# Reading a minibinder's interface, swap by swap

The starting design is a 94-residue minibinder that lays four strands against the helices and loops of its target, a bacterial DUF1858 domain-containing protein.

Starting design: HISRKDVDLEEFFRRFLRNGGKWAFMQYKKDGAILLLYVRRDERRGELGFNAMYKDKERGLRVAPMAAPYKDSEESYRRVIRESMEELLRIVLN

Target: MENSGAVTEAETTTETKPQFTGQTTVGEALRIHPEAGLVLASFHLGGCSHCGINEIETLEQICMGYGVPLDALLASMNALLED

This is the structural model for those sequences.
Amino acid sequence: MENSGAVTEAETTTETKPQFTGQTTVGEALRIHPEAGLVLASFHLGGCSHCGINEIETLEQICMGYGVPLDALLASMNALLED
Amino acid sequence: HISRKDVDLEEFFRRFLRNGGKWAFMQYKKDGAILLLYVRRDERRGELGFNAMYKDKERGLRVAPMAAPYKDSEESYRRVIRESMEELLRIVLN
């Protein structure tokens, strides 16, 4: 545990994980990355919501509603975050 | 960078068939670039919907969606997928 387990909470708070998940909402996605809306639009998903309701749906929910495989959307979204 | 020769559209088509003729997704990563290919059959519209996404550090992000009508035969799916994705690849890789 030691080496730096609890030492620098920053280390434990910086564990790597996908930033976009099925639980991410459309609104959150648009705030995380400026090009998230473009990716959503390319899948014909609700990136052009004119009402707040669409922005509260999760990526998983809109994929199920449109018949889009969630894994395909998540791979495309998370590619935005790779340097 | 990723070039057209790195892309195996026949394998993309085979994945489409393995997924019941409903969708396919492929990812390529090379030299810090990412290319994503996607197709879905939209039965309500009678079309295949496509997307290609290319991202690298120097050129940024390119995304190109497309839709094309299909006939329900393997030969039609192969031709439509190949022709449509060739066009999208030309857009995002150049």
């Amino acid at each position: 545990m030691e080496n730096s387990g609890a030492v620098t909470e920053a280390e434990t708070t910086t564990e790597t994980k996908p930033q976009f998940t099925g639980q991410t909402t459309v609104g959150e996605a648009l705030r995380i990355h400026p090009e998230a809306g473009l990716v959503l639009a390319s899948f014909h998903l609700g990136g052009c919501s004119h009402c707040g309701i669409n922005e509260i749906e999760t990526l998983e929910q809109i994929c199920m509603g449109y018949g889009v495989p969630l894994d395909a959307l998540l791979a495309s979204m998370n590619a935005l975050l790779e340097d | 960078h990723i070039s057209r020769k790195d892309v195996d559209l026949e394998e993309f088509f085979r994945r489409f068939l393995r997924n019941g003729g409903k969708w396919a997704f492929m990812q390529y990563k090379k030299d810090g670039a990412i290319l994503l290919l996607y197709v879905r059959r939209d039965e309500r519209r009678g079309e295949l919907g496509f997307n290609a996404m290319y991202k690298d550090k120097e050129r940024g992000l390119r995304v190109a969606p497309m839709a094309a009508p299909y006939k329900d035969s393997e030969e039609s799916y192969r031709r439509v997928i190949r022709e449509s994705m060739e066009e999208l690849l030309r857009i995002v890789l150049n």

The binder's F25, L36, Y38 and M53 cover a largely nonpolar target surface that includes V39, F43, A72, A75, S76 and L80. Around them, the binder's K29, R40, N51 and K55 make polar contacts. All structures and binding outcomes here are computed, with no laboratory measurement behind them.

Each candidate is made from, and compared with, the incumbent, the best design so far. Swaps always name binder residues.

## 1. W23F

The binder's W23, on strand 1, rests against target P69. Does a smaller ring change anything?

The swap is predicted to be harmless, ranking about level, and the incumbent stays. F23 still meets P69, so either aromatic ring seems adequate.

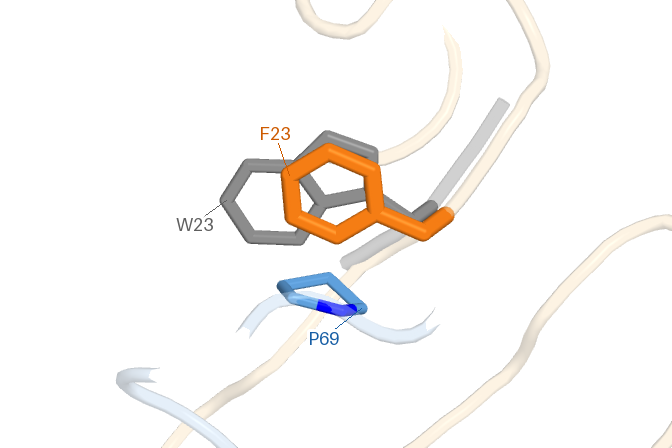
W23F beside target P69, with the old side chain gray, the new one orange and the target blue. The close-ups each come from a single predicted structure, whose polar contacts are dashed; a bond that most other predictions lack is treated as absent in the text.

## 2. L36F

On strand 2, the binder's L36 touches target S76. How does phenylalanine fare there?

This candidate ranks lower. F36 reaches target A75 as well as S76, but binder M53 loses target L80 and binder R40 loses target V68. The ring may disturb the surrounding fit.

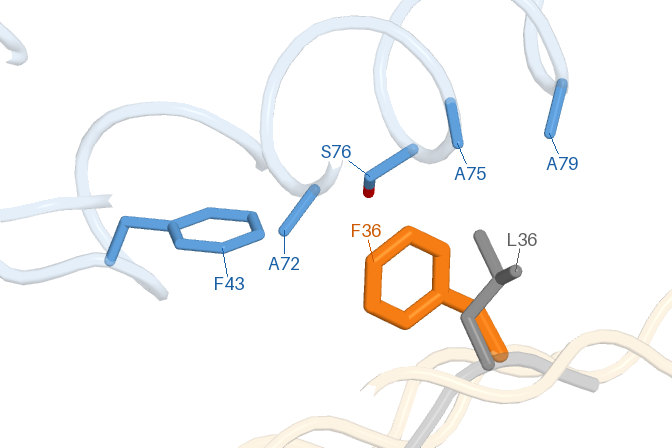
L36F among target F43, A72, A75, S76 and A79.

## 3. W23I+K29H

Binder W23 covers target P69, while binder K29 forms a salt bridge with target E82. What if both change?

The pair is computed to be strongly unfavorable, and no reliable bound arrangement emerges. Isoleucine lacks the ring and histidine is mostly uncharged, so either swap could be responsible.

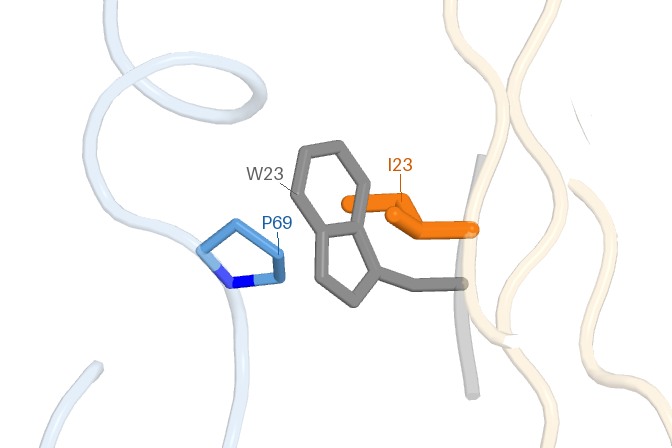
W23I next to target P69.

## 4. F25P

The binder's F25 lies over target A72 and A75. What does proline do at this strand 1 position?

The modelled interaction gets weaker. P25 has no lasting contact with the target. Uncovering the alanines probably hurts, and proline, with no backbone NH, may also unsettle the strand.

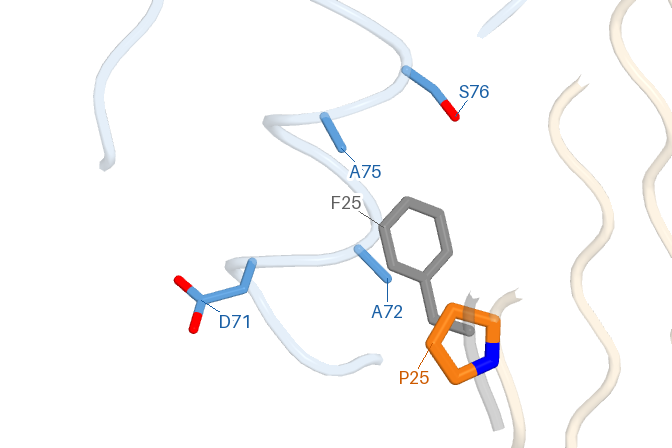
F25P with target D71, A72, A75 and S76.

## 5. R40K

From strand 2, binder R40 touches target V68 and hydrogen-bonds to the backbone of target Y66. Does it matter which positive residue sits here?

The ranking hardly moves, and the incumbent keeps R40. K40 trades both contacts for target G67, while binder K57 meets target D83. The Y66 bond appears dispensable.

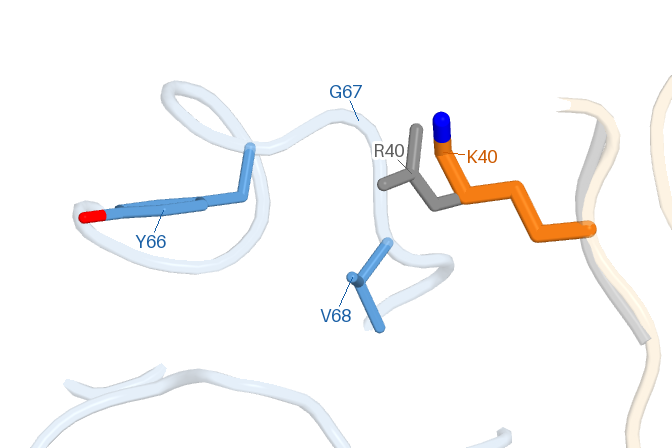
R40K near target Y66, G67 and V68.

## 6. K29R

Binder K29, on strand 1, pairs with target E82. What comes of arginine in its place?

It gives a better predicted binder, which becomes the incumbent. R29 keeps the salt bridge, and binder F50 gains a backbone hydrogen bond to target H44. Arginine's broad charged group may meet the carboxylate more comfortably.

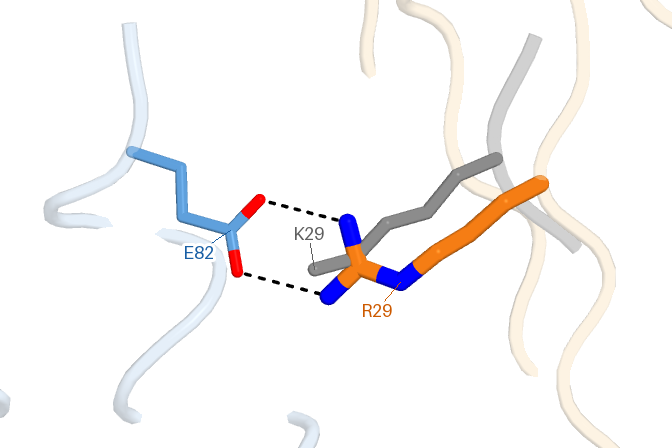
K29R opposite target E82.

## 7. R29N

With binder R29 now bridging to target E82, how does a short, neutral amide compare?

The swap is predicted to be harmful. N29 makes no steady contact with the target, suggesting that this position needs reach and positive charge.

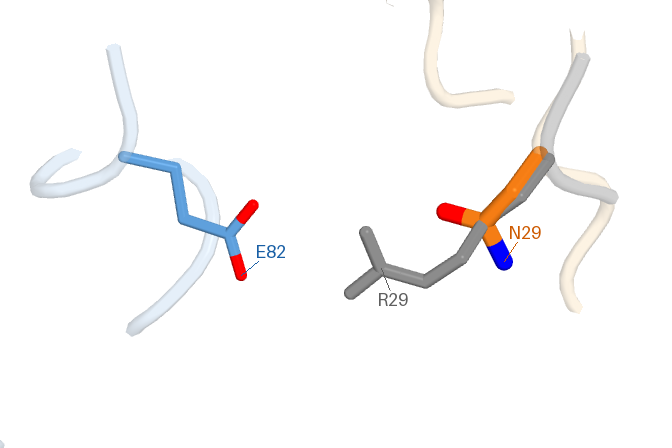
R29N with target E82.

## 8. F13I+F50L

In the binder, F13 on helix 1 has no regular target partner, and F50 on strand 3 bonds through its backbone to target H44. What happens when both rings become aliphatic?

The candidate ranks higher, and both swaps carry forward. I13 stays out of contact, L50 only grazes target S42 and H44, and binder N51 gains a hydrogen bond to the S42 backbone. The binder may settle differently, though neither swap can be credited alone.

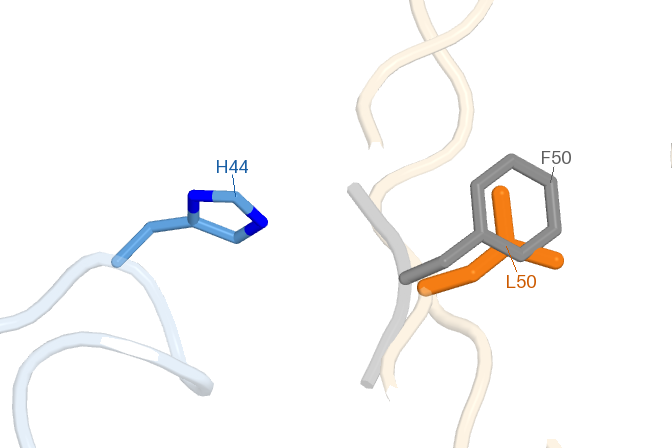
F50L alongside target H44.

## 9. L36I

Binder L36 still sits against target S76. Does its isomer behave any differently?

The modelled interaction gets much weaker. I36 touches target A75 and S76, while binder N51 loses its bond to the backbone of target S42. Since phenylalanine also does poorly here, leucine's particular shape probably matters more than hydrophobicity alone.

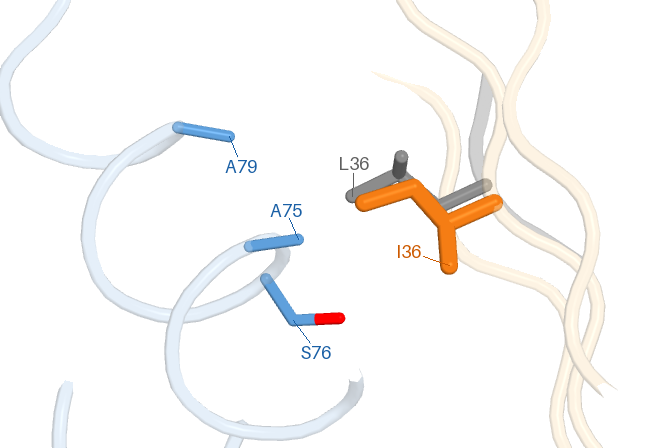
L36I facing target A75, S76 and A79.

## 10. N51S

On strand 3, binder N51 nestles against target S42, hydrogen-bonding to its side chain and backbone. How does serine do?

It makes a poorer predicted binder. S51 still touches S42 but without the hydrogen bonds, presumably because it is too short.

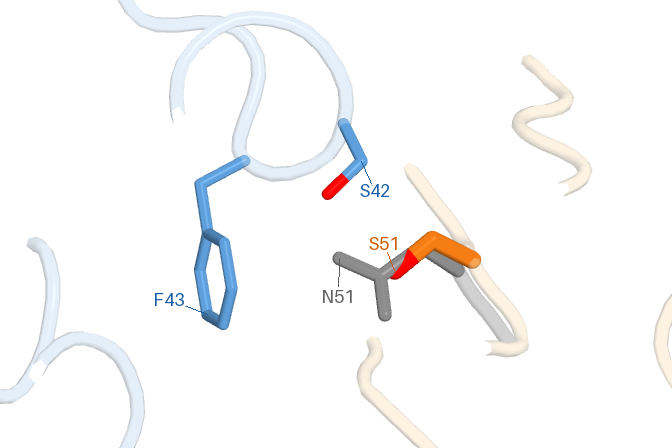
N51S near target S42 and F43.

## 11. Q27Y

The binder's Q27, on strand 1, only brushes target A75. What does a large aromatic residue bring?

This candidate ranks far lower. Y27 just skims target E82, and binder M53 loses target L80, although contacts appear elsewhere. Tyrosine may crowd its neighbors, but the contacts do not explain so large a drop.

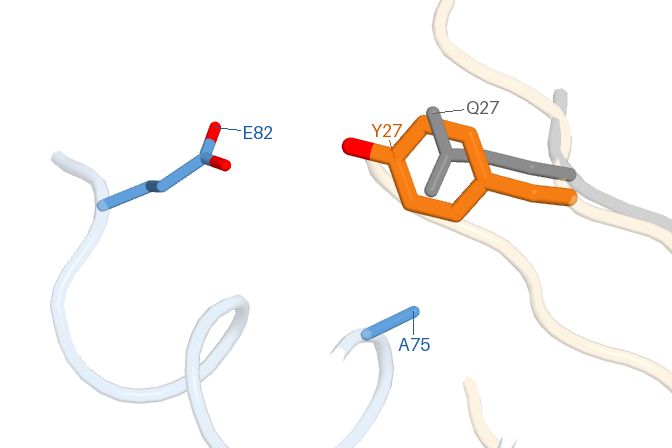
Q27Y with target A75 and E82.

## 12. A52V

Binder A52, on strand 3, has no consistent target contact. Does valine make a difference?

The swap is computed to be unfavorable. V52 also stays off the target, yet binder N51 and K55 lose their bonds to the backbones of target S42 and A79, respectively. Added bulk inside the binder may shift the strand.

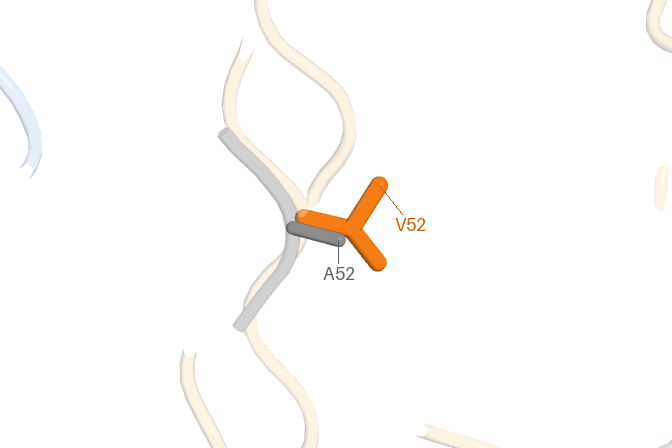
A52V, with no target residue near enough to draw.

## 13. K55F+P65Y

Binder K55 leans on target L80 and hydrogen-bonds to the target backbone at A79 and E82. Binder P65, on strand 4, meets target S42. What if both become aromatic?

The result is a far poorer predicted binder, with no trustworthy placement on the target. Phenylalanine cannot donate lysine's hydrogen bonds and tyrosine may not fit, but their effects cannot be separated.

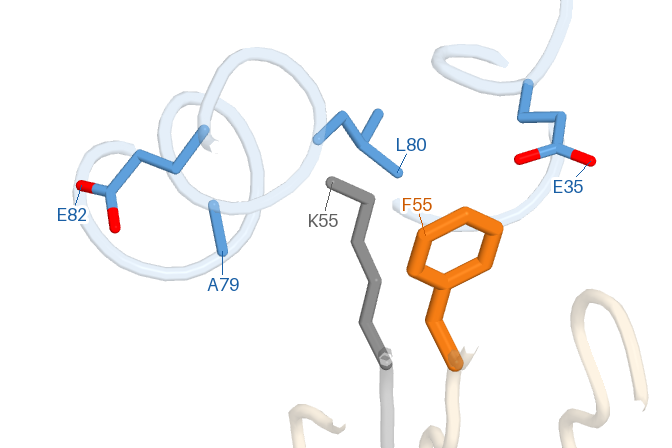
K55F amid target E35, A79, L80 and E82.

## 14. R40I

Binder R40 now lies along target G67 and V68, still bonded to the backbone of target Y66. How does this loop take to isoleucine?

The swap is predicted to be very harmful. I40 retains only V68, and binder N51 loses its bond to the backbone of target S42. Because lysine is tolerated without the Y66 bond, length, flexibility or positive charge is the likelier requirement.

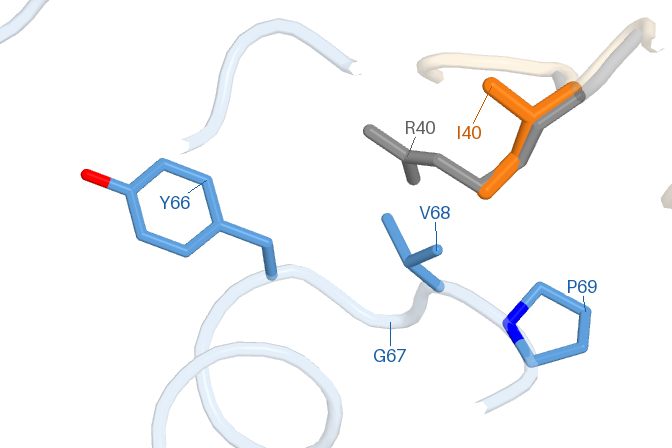
R40I beside target Y66, G67, V68 and P69.

## 15. I34T+L36F

Along strand 2, binder I34 contacts target A79 and binder L36 contacts target S76. What follows from shrinking one and enlarging the other?

The pair ranks far below the incumbent. T34 makes only glancing contact with target E82. F36 spreads across target A75, S76 and A79, and binder M53 again loses target L80. Threonine may add to the cost of L36F, though the incumbent has changed since that swap was tried alone.

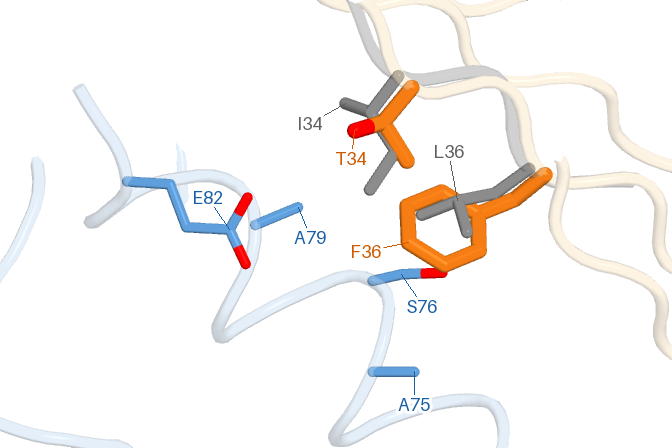
I34T+L36F with target A75, S76, A79 and E82.

## 16. G49L

Binder G49, on strand 3, scarcely reaches target H44. What happens when it gains a side chain?

The modelled interaction gets stronger, and the swap is kept. L49 rests against H44, and binder R40 gains a hydrogen bond to the backbone of target F43, although binder N51 loses its bond to the side chain of target S42. Leucine probably fills space that glycine leaves open.

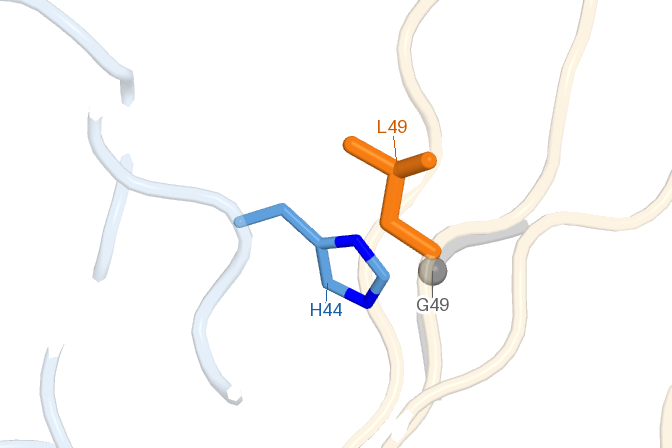
G49L next to target H44.

## The resulting design and what the target wants

The best design overall is candidate 16, which carries F13I+K29R+G49L+F50L. It ranks far higher than the start, and its interface is predicted with confidence.

Final design: HISRKDVDLEEFIRRFLRNGGKWAFMQYRKDGAILLLYVRRDERRGELLLNAMYKDKERGLRVAPMAAPYKDSEESYRRVIRESMEELLRIVLN

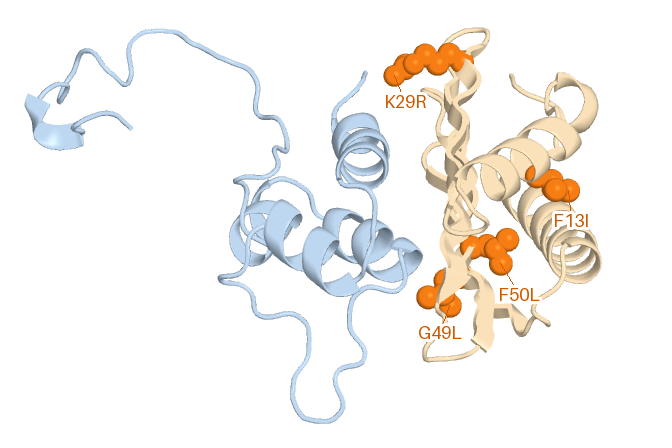
The whole final complex, with the target pale blue, the binder pale orange and side chains that differ from the start as orange spheres.

Over the target's helices, the predictions favor closely fitted nonpolar side chains: the binder's F25, I34, Y38, M53 and specifically leucine at 36. Either tryptophan or phenylalanine at binder position 23 suits target P69, and leucine at 49 suits target H44. Binder I13 and L50 are supported only as a pair.

For polar contacts, they favor arginine at binder position 29 opposite target E82, a long positive residue at 40 beside the target's Y66 to V68 stretch, and asparagine at 51 against target S42. Binder K55 also bonds to the target backbone, though it is never varied alone.

They argue against proline at binder position 25, extra bulk at 27 or 52, phenylalanine or isoleucine at 36, and short neutral replacements at 29, 40 or 51.